Substitutions in a nanobody against a CSMD3 CUB domain

The target is a CUB domain of human CUB and sushi domain-containing protein 3 (CSMD3).

Target sequence: CGGTMRGSSGIISSPSFPNEYHNNADCTWTIVAEPGDTISLIFTDFQMEEKYDYLEIEGSEPPTIWLSGMNIPPPIISNKNWLRLHFVTDSNHRYRGFSAPYQGS

Starting nanobody, numbered sequentially rather than by an antibody scheme: QVQLVESGGGVVQPGRSLRLSCAASGFTVDDNIMGWYRQAPGKQRELVARIYPLGRYINYADSVKGRFTISRDNSKNTMYLQMNSLKPEDTAVYYCAAALSSSGIYALSHWGQGTQVTVSS

In silico complex, binder last:
Amino acid sequence: CGGTMRGSSGIISSPSFPNEYHNNADCTWTIVAEPGDTISLIFTDFQMEEKYDYLEIEGSEPPTIWLSGMNIPPPIISNKNWLRLHFVTDSNHRYRGFSAPYQGS
Amino acid sequence: QVQLVESGGGVVQPGRSLRLSCAASGFTVDDNIMGWYRQAPGKQRELVARIYPLGRYINYADSVKGRFTISRDNSKNTMYLQMNSLKPEDTAVYYCAAALSSSGIYALSHWGQGTQVTVSS
């Protein structure tokens, strides 16, 4: 799971989405847009165990955000031409995870 | 009133050790994401070590792996950074930082004043 995404748009989803993610997932995605562009990331689904499972996001303001829990987060807008997502799980309880379309502009 | 107070910095020779402390008030260190960051003159602040709620995960910068250890003592509400085998490139102001939860969102928003660590002969 993970990788570098160089297209102008796409979708990042947790492993096995829309099925439940597995324990001990450790996935990293890097979205790279054209120089001068920023990236919007909008969540269409978000379910994970709060405090146990995290989606870490770098490249926005604040410079590092961690997302967890059952609420769909607000849109994330980068202040760079890249975003990095790091999904880490270590829980007995598994959920659907997340799905997040992104678009460069 | 969230407050973070670092201590334990100083001037040491290469190869020696220091332990930094970050005393926290206004929140519980075990329930939140905590970290140590450092900033050398003319450089951007960078992550050194991070510890997650309940001790589930710990991250280290590659440059400090095997030499530094992050820990906490919940009875004292204090986070520590044990720095062994110090090198001149570890010279920086070290900051503790906290990301407190709001509706499942943790944002790195609280910082201590910093403590200077200088490694030179």

All structures and binding changes here are computed, and none has been confirmed by measurement.

The R50Q variant, modelled in complex with the target, seems to bind about as well as its parent, the starting design. In CDR2, R50 forms a salt bridge with target E56 and rests against target W66. Glutamine keeps the W66 contact but has no charge for the bridge, which therefore appears dispensable. The substitution is not kept.

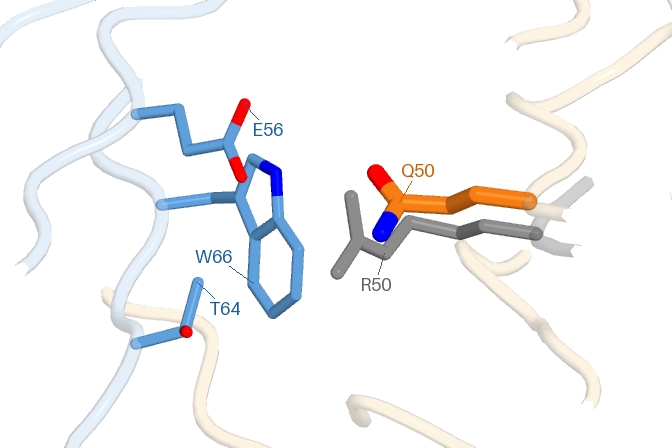
R50Q beside target E56, T64 and W66, with the old side chain in gray, the new one in orange and target residues in blue. Each close-up shows one of several predicted models, with close polar atoms joined by dashes; the text follows the consensus of the predictions, so the two can differ.

G104A makes no appreciable difference to predicted complex formation. This CDR3 glycine shares a backbone hydrogen bond with target S68, whereas alanine only grazes target W66, L67 and S68. Shifts elsewhere, including a new hydrogen bond from binder Y52 to target E56, may offset the loss. The parent keeps glycine.

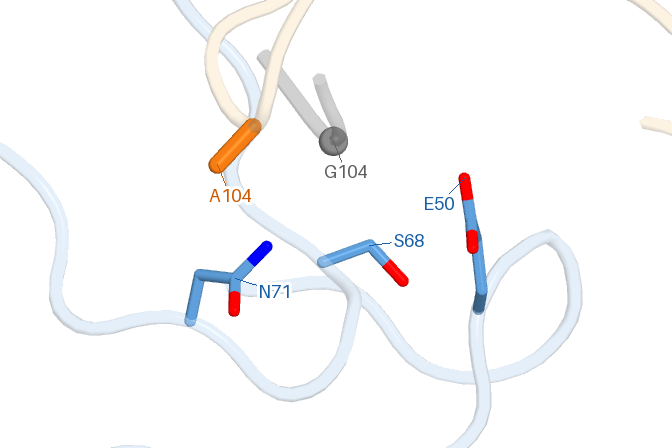
G104A with target E50, S68 and N71.

With D31R present, the binder's hold on the target is expected to stay about the same. D31, in CDR1, makes a salt bridge with target K51. Arginine replaces it with hydrogen bonds to target Y52 and, through its backbone, to K51, which may be why the charge reversal is tolerated. D31 stays.

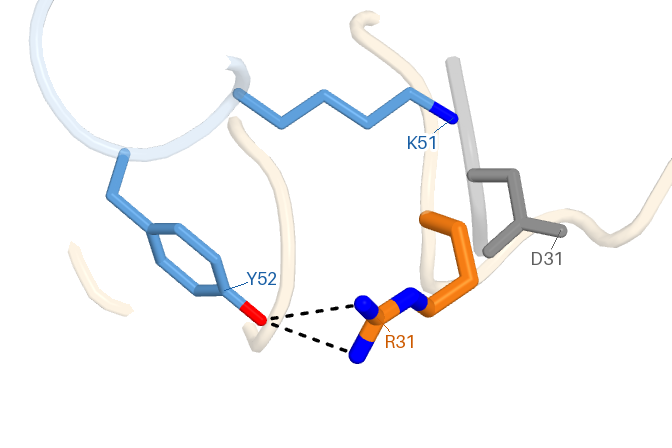
D31R with target K51 and Y52.

Y57R is predicted to strengthen binding. The CDR2 tyrosine lies against target Y54, V88, T89 and D90 and hydrogen-bonds to the target backbone at Y52 and D90. Arginine retains only the Y52 bond and the V88 contact, so the contacts do not explain the gain, although a positive charge may suit the neighbourhood of acidic D90. This variant becomes the parent.

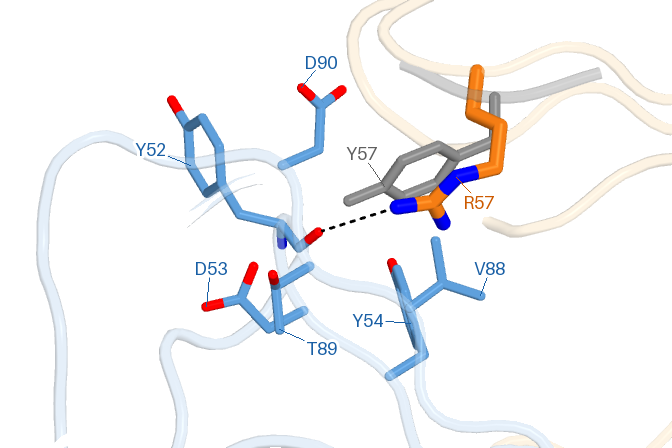
Y57R among target Y52, Y54, V88, T89 and D90.

Modelled with the target, the Y52V variant is seemingly a weaker binder. Binder Y52, in CDR2, packs against target Y54 and W66 and hydrogen-bonds to the latter. Valine still meets Y54 but loses W66, probably because it is too short to span these aromatic side chains. It is set aside.

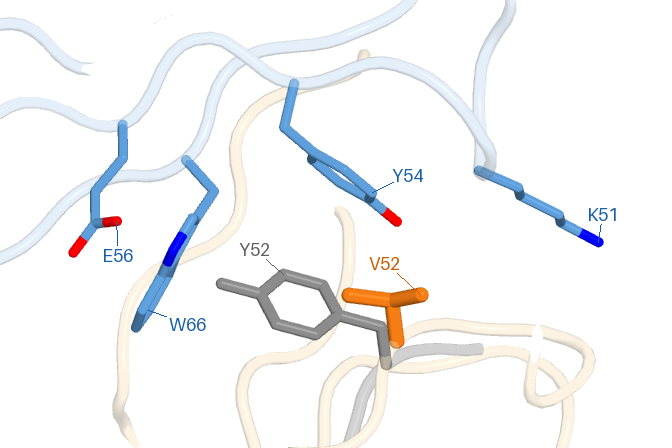
Binder Y52V with target Y54, E56 and W66.

For I105D, the predicted consequence for complex formation is a large loss. I105, in CDR3, sits on a nonpolar patch formed by target L67 and P74. The variant cannot be placed reliably on the target, so its contacts are unknown, but stripping water from a carboxylate to bury it there would plausibly be costly. The parent keeps isoleucine.

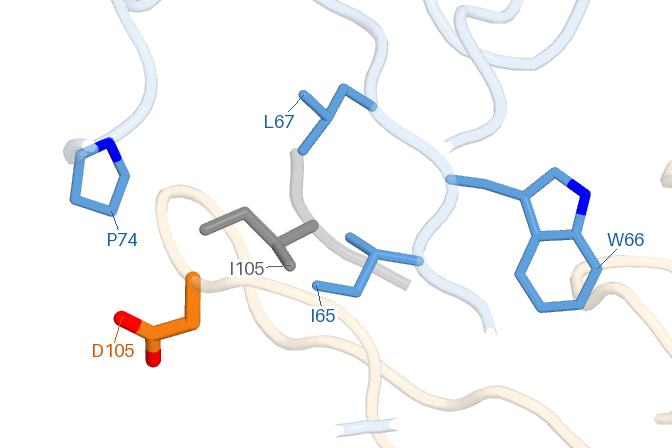
I105D laid onto the parent's pose, with target I65, W66, L67 and P74.

When R50W and L54I are both present in CDR2, the binder's hold is expected to loosen. W50 lies against target E56 and W66 without arginine's salt bridge. I54 contacts target K51 and Y52, where leucine only brushed Y52. Salt bridges from binder D31 to target K51 and from binder R56 to target D90 also disappear. The added packing may not repay the lost charge pairing, but neither substitution can be blamed alone, and neither is kept.

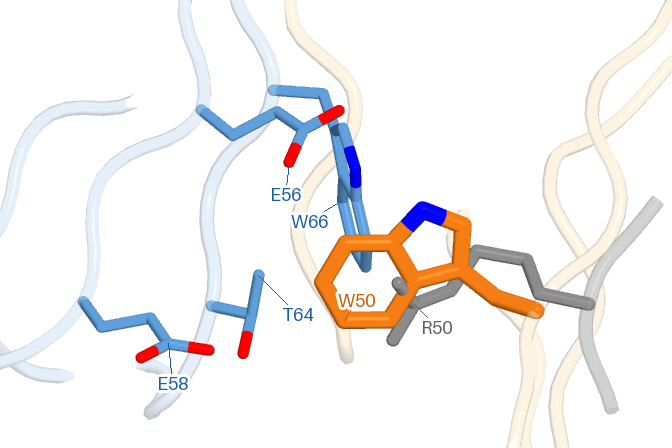
R50W with target E56, E58, T64 and W66.

L54G leaves predicted binding essentially unchanged. In this parent the leucine only skims target Y52, and glycine makes no lasting contact at all. The side chain apparently contributes little in this setting. The parent stays as it is.

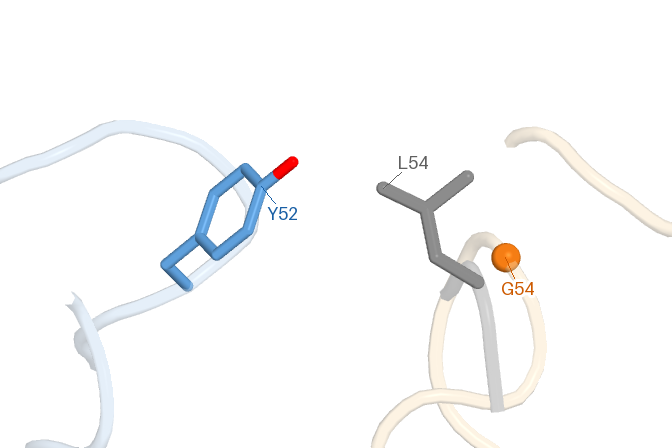
Binder L54G beside target Y52.

The I33P variant appears to be a much weaker binder in the modelled complex. I33, in CDR1, rests on target Y54 and W66, while proline reaches only Y54. New packing by binder D31, P53 and R56 does not compensate. Less nonpolar cover on W66 is a likely cause, and proline may also disturb the backbone, since it restricts rotation and lacks an amide hydrogen. I33 is retained.

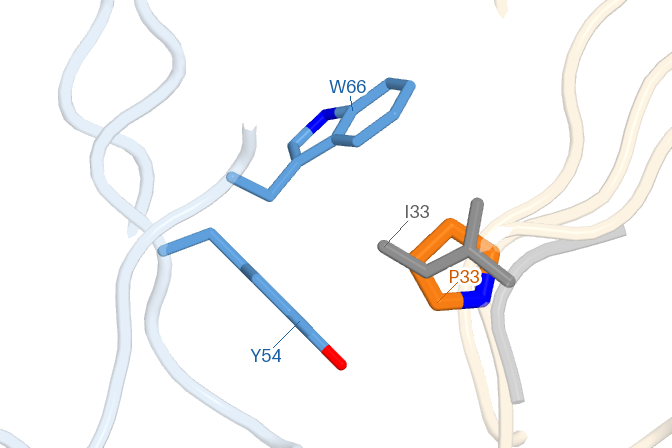
I33P with target Y54 and W66.

P53W brings a predicted gain in complex formation. The CDR2 proline contacts target K51, and the much larger tryptophan extends over target Y54 as well. Its neighbours adjust: binder Y52 switches its hydrogen bond from target W66 to E56, binder R57 bonds to target Y54, and binder Y106 meets target K51. Binder I33 leaves Y54, and binder R50 loses its salt bridge. The benefit probably comes from laying a broad ring against the lysine chain and the tyrosine. W53 is carried forward.

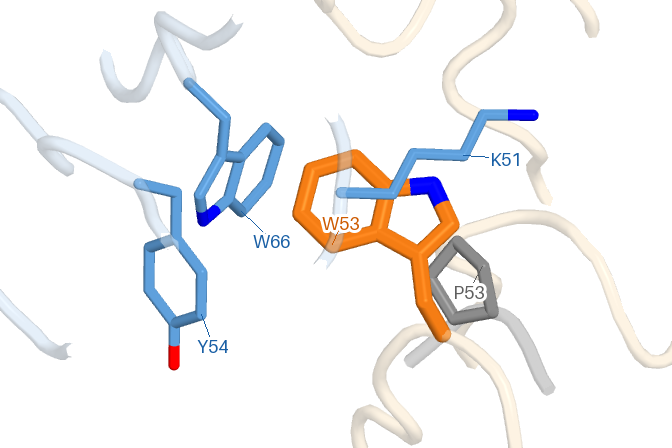
P53W with target K51, Y54 and W66.

With W53D in place, the hold on the target is expected to loosen greatly. Aspartate still touches target K51, but offers target Y54 a hydrogen bond in place of packing. Hydrogen bonds from binder Y52, R57 and Y106 to target E56, Y54 and E50, respectively, are lost. Together with the proline comparison, this suggests that the site rewards a large nonpolar surface. The parent keeps tryptophan.

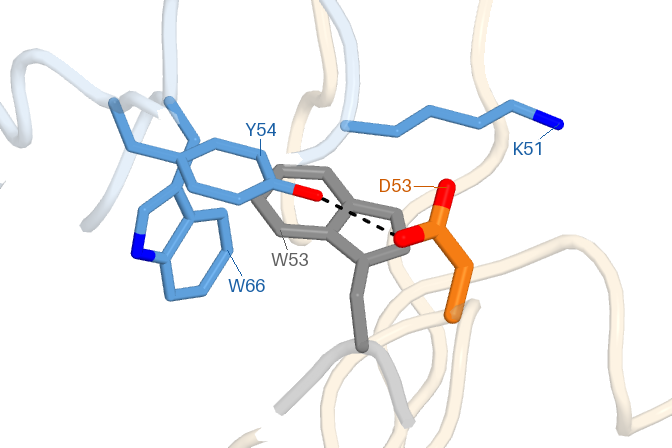
W53D with target K51, Y54 and W66.

L54D and R56K together weaken predicted binding. In the parent, both CDR2 residues lean on target Y52, and neither replacement keeps a stable contact with the target. Uncovering that ring is a plausible cost. The tolerance of L54G might point toward R56K, but that comparison used another parent and added no charge, so the cause remains unresolved. Both substitutions are dropped.

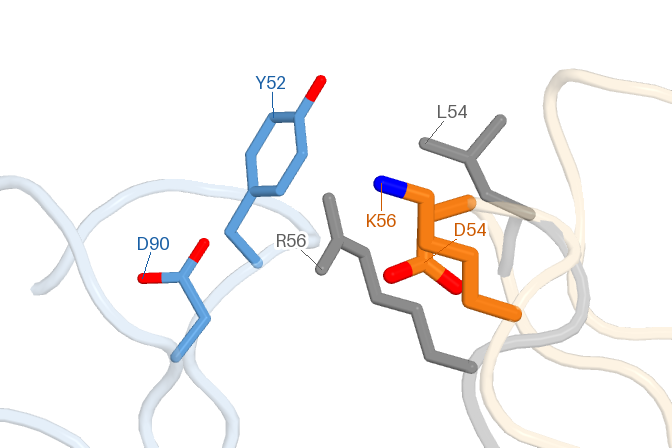
L54D and R56K with target Y52 and D90.

The variant carrying D31E and Y52T seems to bind more weakly when modelled with the target. E31 preserves the negative charge, yet loses the salt bridge and hardly reaches target K51. T52 only grazes target Y54, giving up tyrosine's packing on target Y54 and W66 and its hydrogen bond to target E56. This resembles Y52V, although the effects of the paired substitutions cannot be separated. The parent is unchanged.

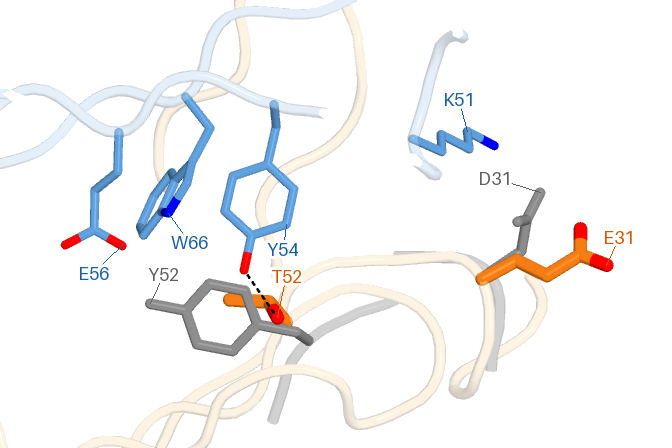
D31E and Y52T with target K51, Y54, E56 and W66.

The computed consequence of I105Y for complex formation is a gain. Tyrosine preserves isoleucine's contacts with target L67 and P74 and extends to target I65. The ring probably helps by covering more of this hydrophobic patch, an interpretation consistent with the loss on aspartate. Y105 joins the parent.

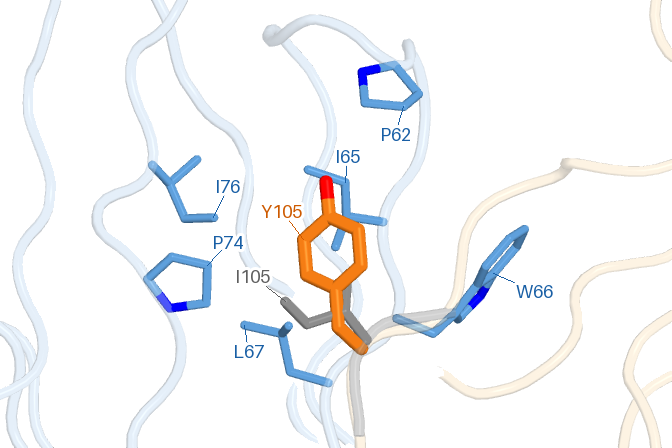
I105Y among target P62, I65, L67, P74 and I76.

Provided V29I and Y52M are both present, the binder's hold is expected to tighten. Position 29, in CDR1, has no persistent target contact before or after. M52 gives up the hydrogen bond to target E56 but still packs against target Y54 and W66, while binder R57 trades its hydrogen bond to Y54 for packing on target Y54 and V88. Flexible methionine may fit the aromatic surface better, though an indirect contribution from I29 cannot be excluded. Both are carried forward.

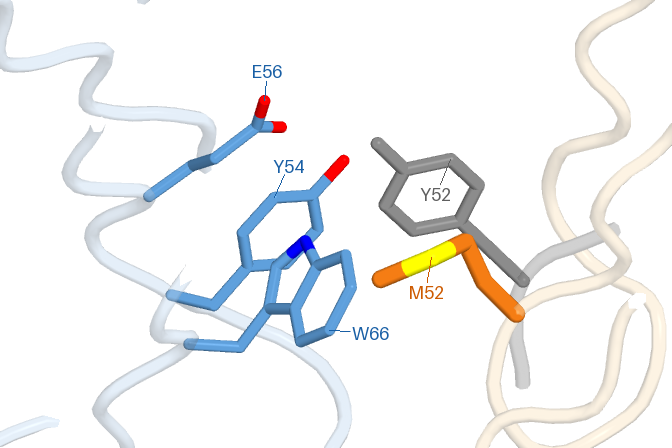
Binder Y52M with target Y54, E56 and W66.

Y105N is predicted to weaken binding sharply. Asparagine touches target L67 but no longer covers target I65 or P74. Nearby in CDR3, binder G104 loses its backbone hydrogen bond with target S68, and binder Y106 its hydrogen bond to target E50. Since asparagine is neutral, charge alone is unlikely to explain the losses at this position, and a lack of hydrophobic bulk fits both it and aspartate. Y105 stays.

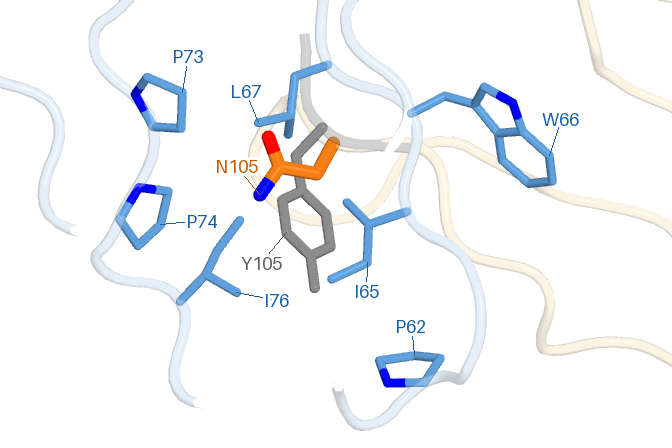
Y105N among target I65, W66, L67, P74 and I76.

The I33T variant, modelled in the complex, is seemingly a far weaker binder. Threonine contacts target W66 just as isoleucine does, and binder W53 and Y106 even gain packing, so the contacts alone do not account for the result. A smaller, more polar side chain may cover the tryptophan poorly, which would agree with I33P. The parent keeps isoleucine.

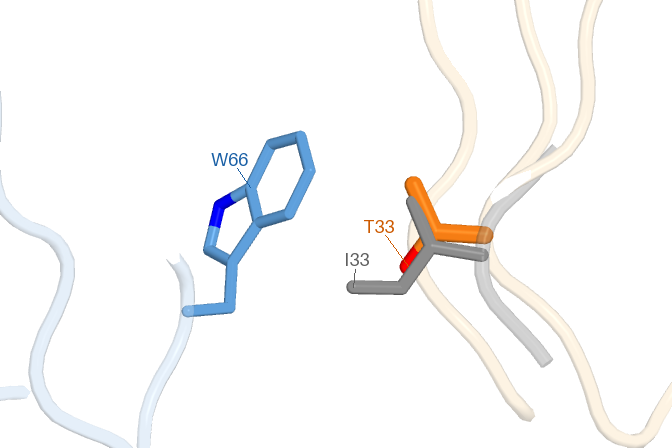
I33T beside target W66.

For Y106D, the predicted effect on complex formation is a loss. Aspartate retains this CDR3 position's packing and backbone hydrogen bond with target W66, but not tyrosine's hydrogen bond to target E50. Farther away, binder L54 leaves target Y52 and binder R56 loses its salt bridge with target D90, although binder R50 regains its bridge to target E56. Putting a negative charge in place of a donor to acidic E50 is plausibly unfavorable. Y106 is retained.

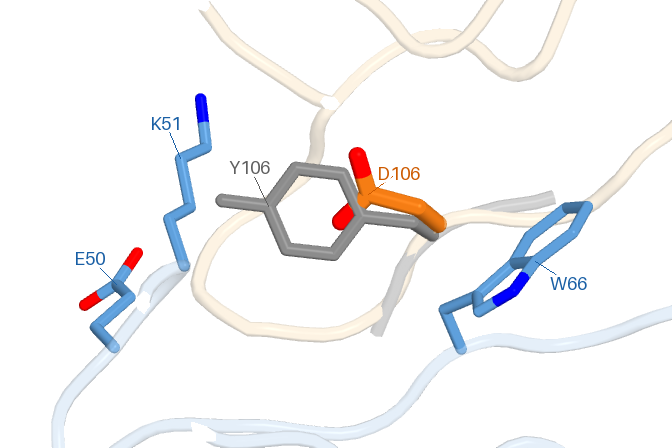
Y106D with target E50, K51 and W66.

With M52I and S103Y together, the hold on the target is expected to slacken. I52 makes only glancing contact with target W66, where methionine packed against target Y54 and W66. In CDR3, Y103 forms a backbone hydrogen bond to target N71, which serine scarcely touched. Neither substitution is isolated, but isoleucine shares branching at the beta carbon with valine and threonine, and all of them lose aromatic contact at position 52. The pair is not adopted.

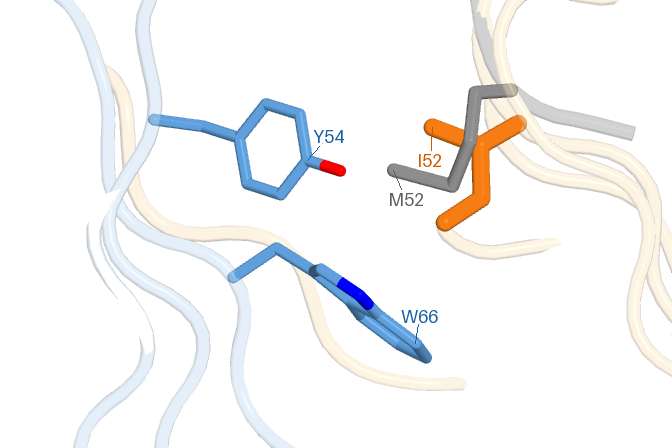
M52I with target Y54 and W66.

The best design overall carries V29I, Y52M, P53W, Y57R and I105Y. It is predicted to bind far better than the starting nanobody, and its interface is modelled with confidence.

Final sequence: QVQLVESGGGVVQPGRSLRLSCAASGFTIDDNIMGWYRQAPGKQRELVARIMWLGRRINYADSVKGRFTISRDNSKNTMYLQMNSLKPEDTAVYYCAAALSSSGYYALSHWGQGTQVTVSS

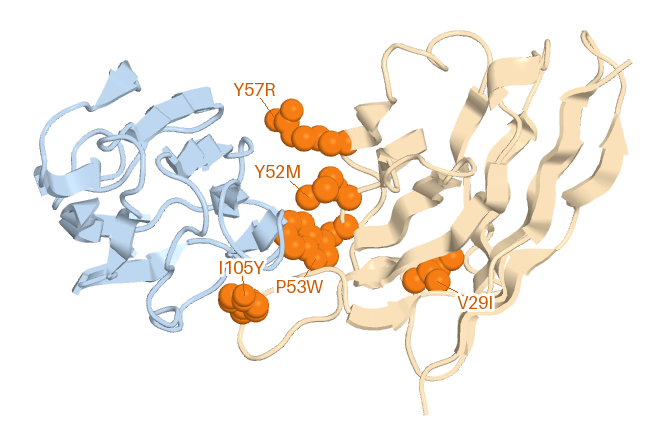
The whole final complex, with the target in pale blue, the binder in pale orange and the side chains that differ from the start as orange spheres.

The predictions favor a binder that covers the target's aromatic Y54 and W66 with well-fitting nonpolar side chains. At binder position 33 this means isoleucine against W66, with proline and threonine strongly disfavored. Position 52 appears to need enough reach for both rings: tyrosine serves, and methionine, tested alongside V29I, is in the best design. Every variant with a beta-branched residue there is predicted to bind more weakly, though only valine was tested alone. Position 53 favors tryptophan across target K51 and Y54.

In CDR3, the predictions favor a large side chain at position 105 on the hydrophobic patch of target I65, L67 and P74, with tyrosine ahead of isoleucine. On either side, binder G104 and Y106 make backbone hydrogen bonds to target S68 and W66, and tyrosine at 106 also reaches target E50. Aspartate is best avoided at binder positions 53, 105 and 106, as is asparagine at 105.

Elsewhere, the predictions prefer arginine to tyrosine at binder position 57, near target Y54 and V88, and disfavor losing the hold of binder L54 and R56 on target Y52 together. R50Q, D31R, L54G and G104A are each tolerated without benefit. On this surface, individual salt bridges appear to matter less to predicted binding than close coverage of the aromatic and hydrophobic patches.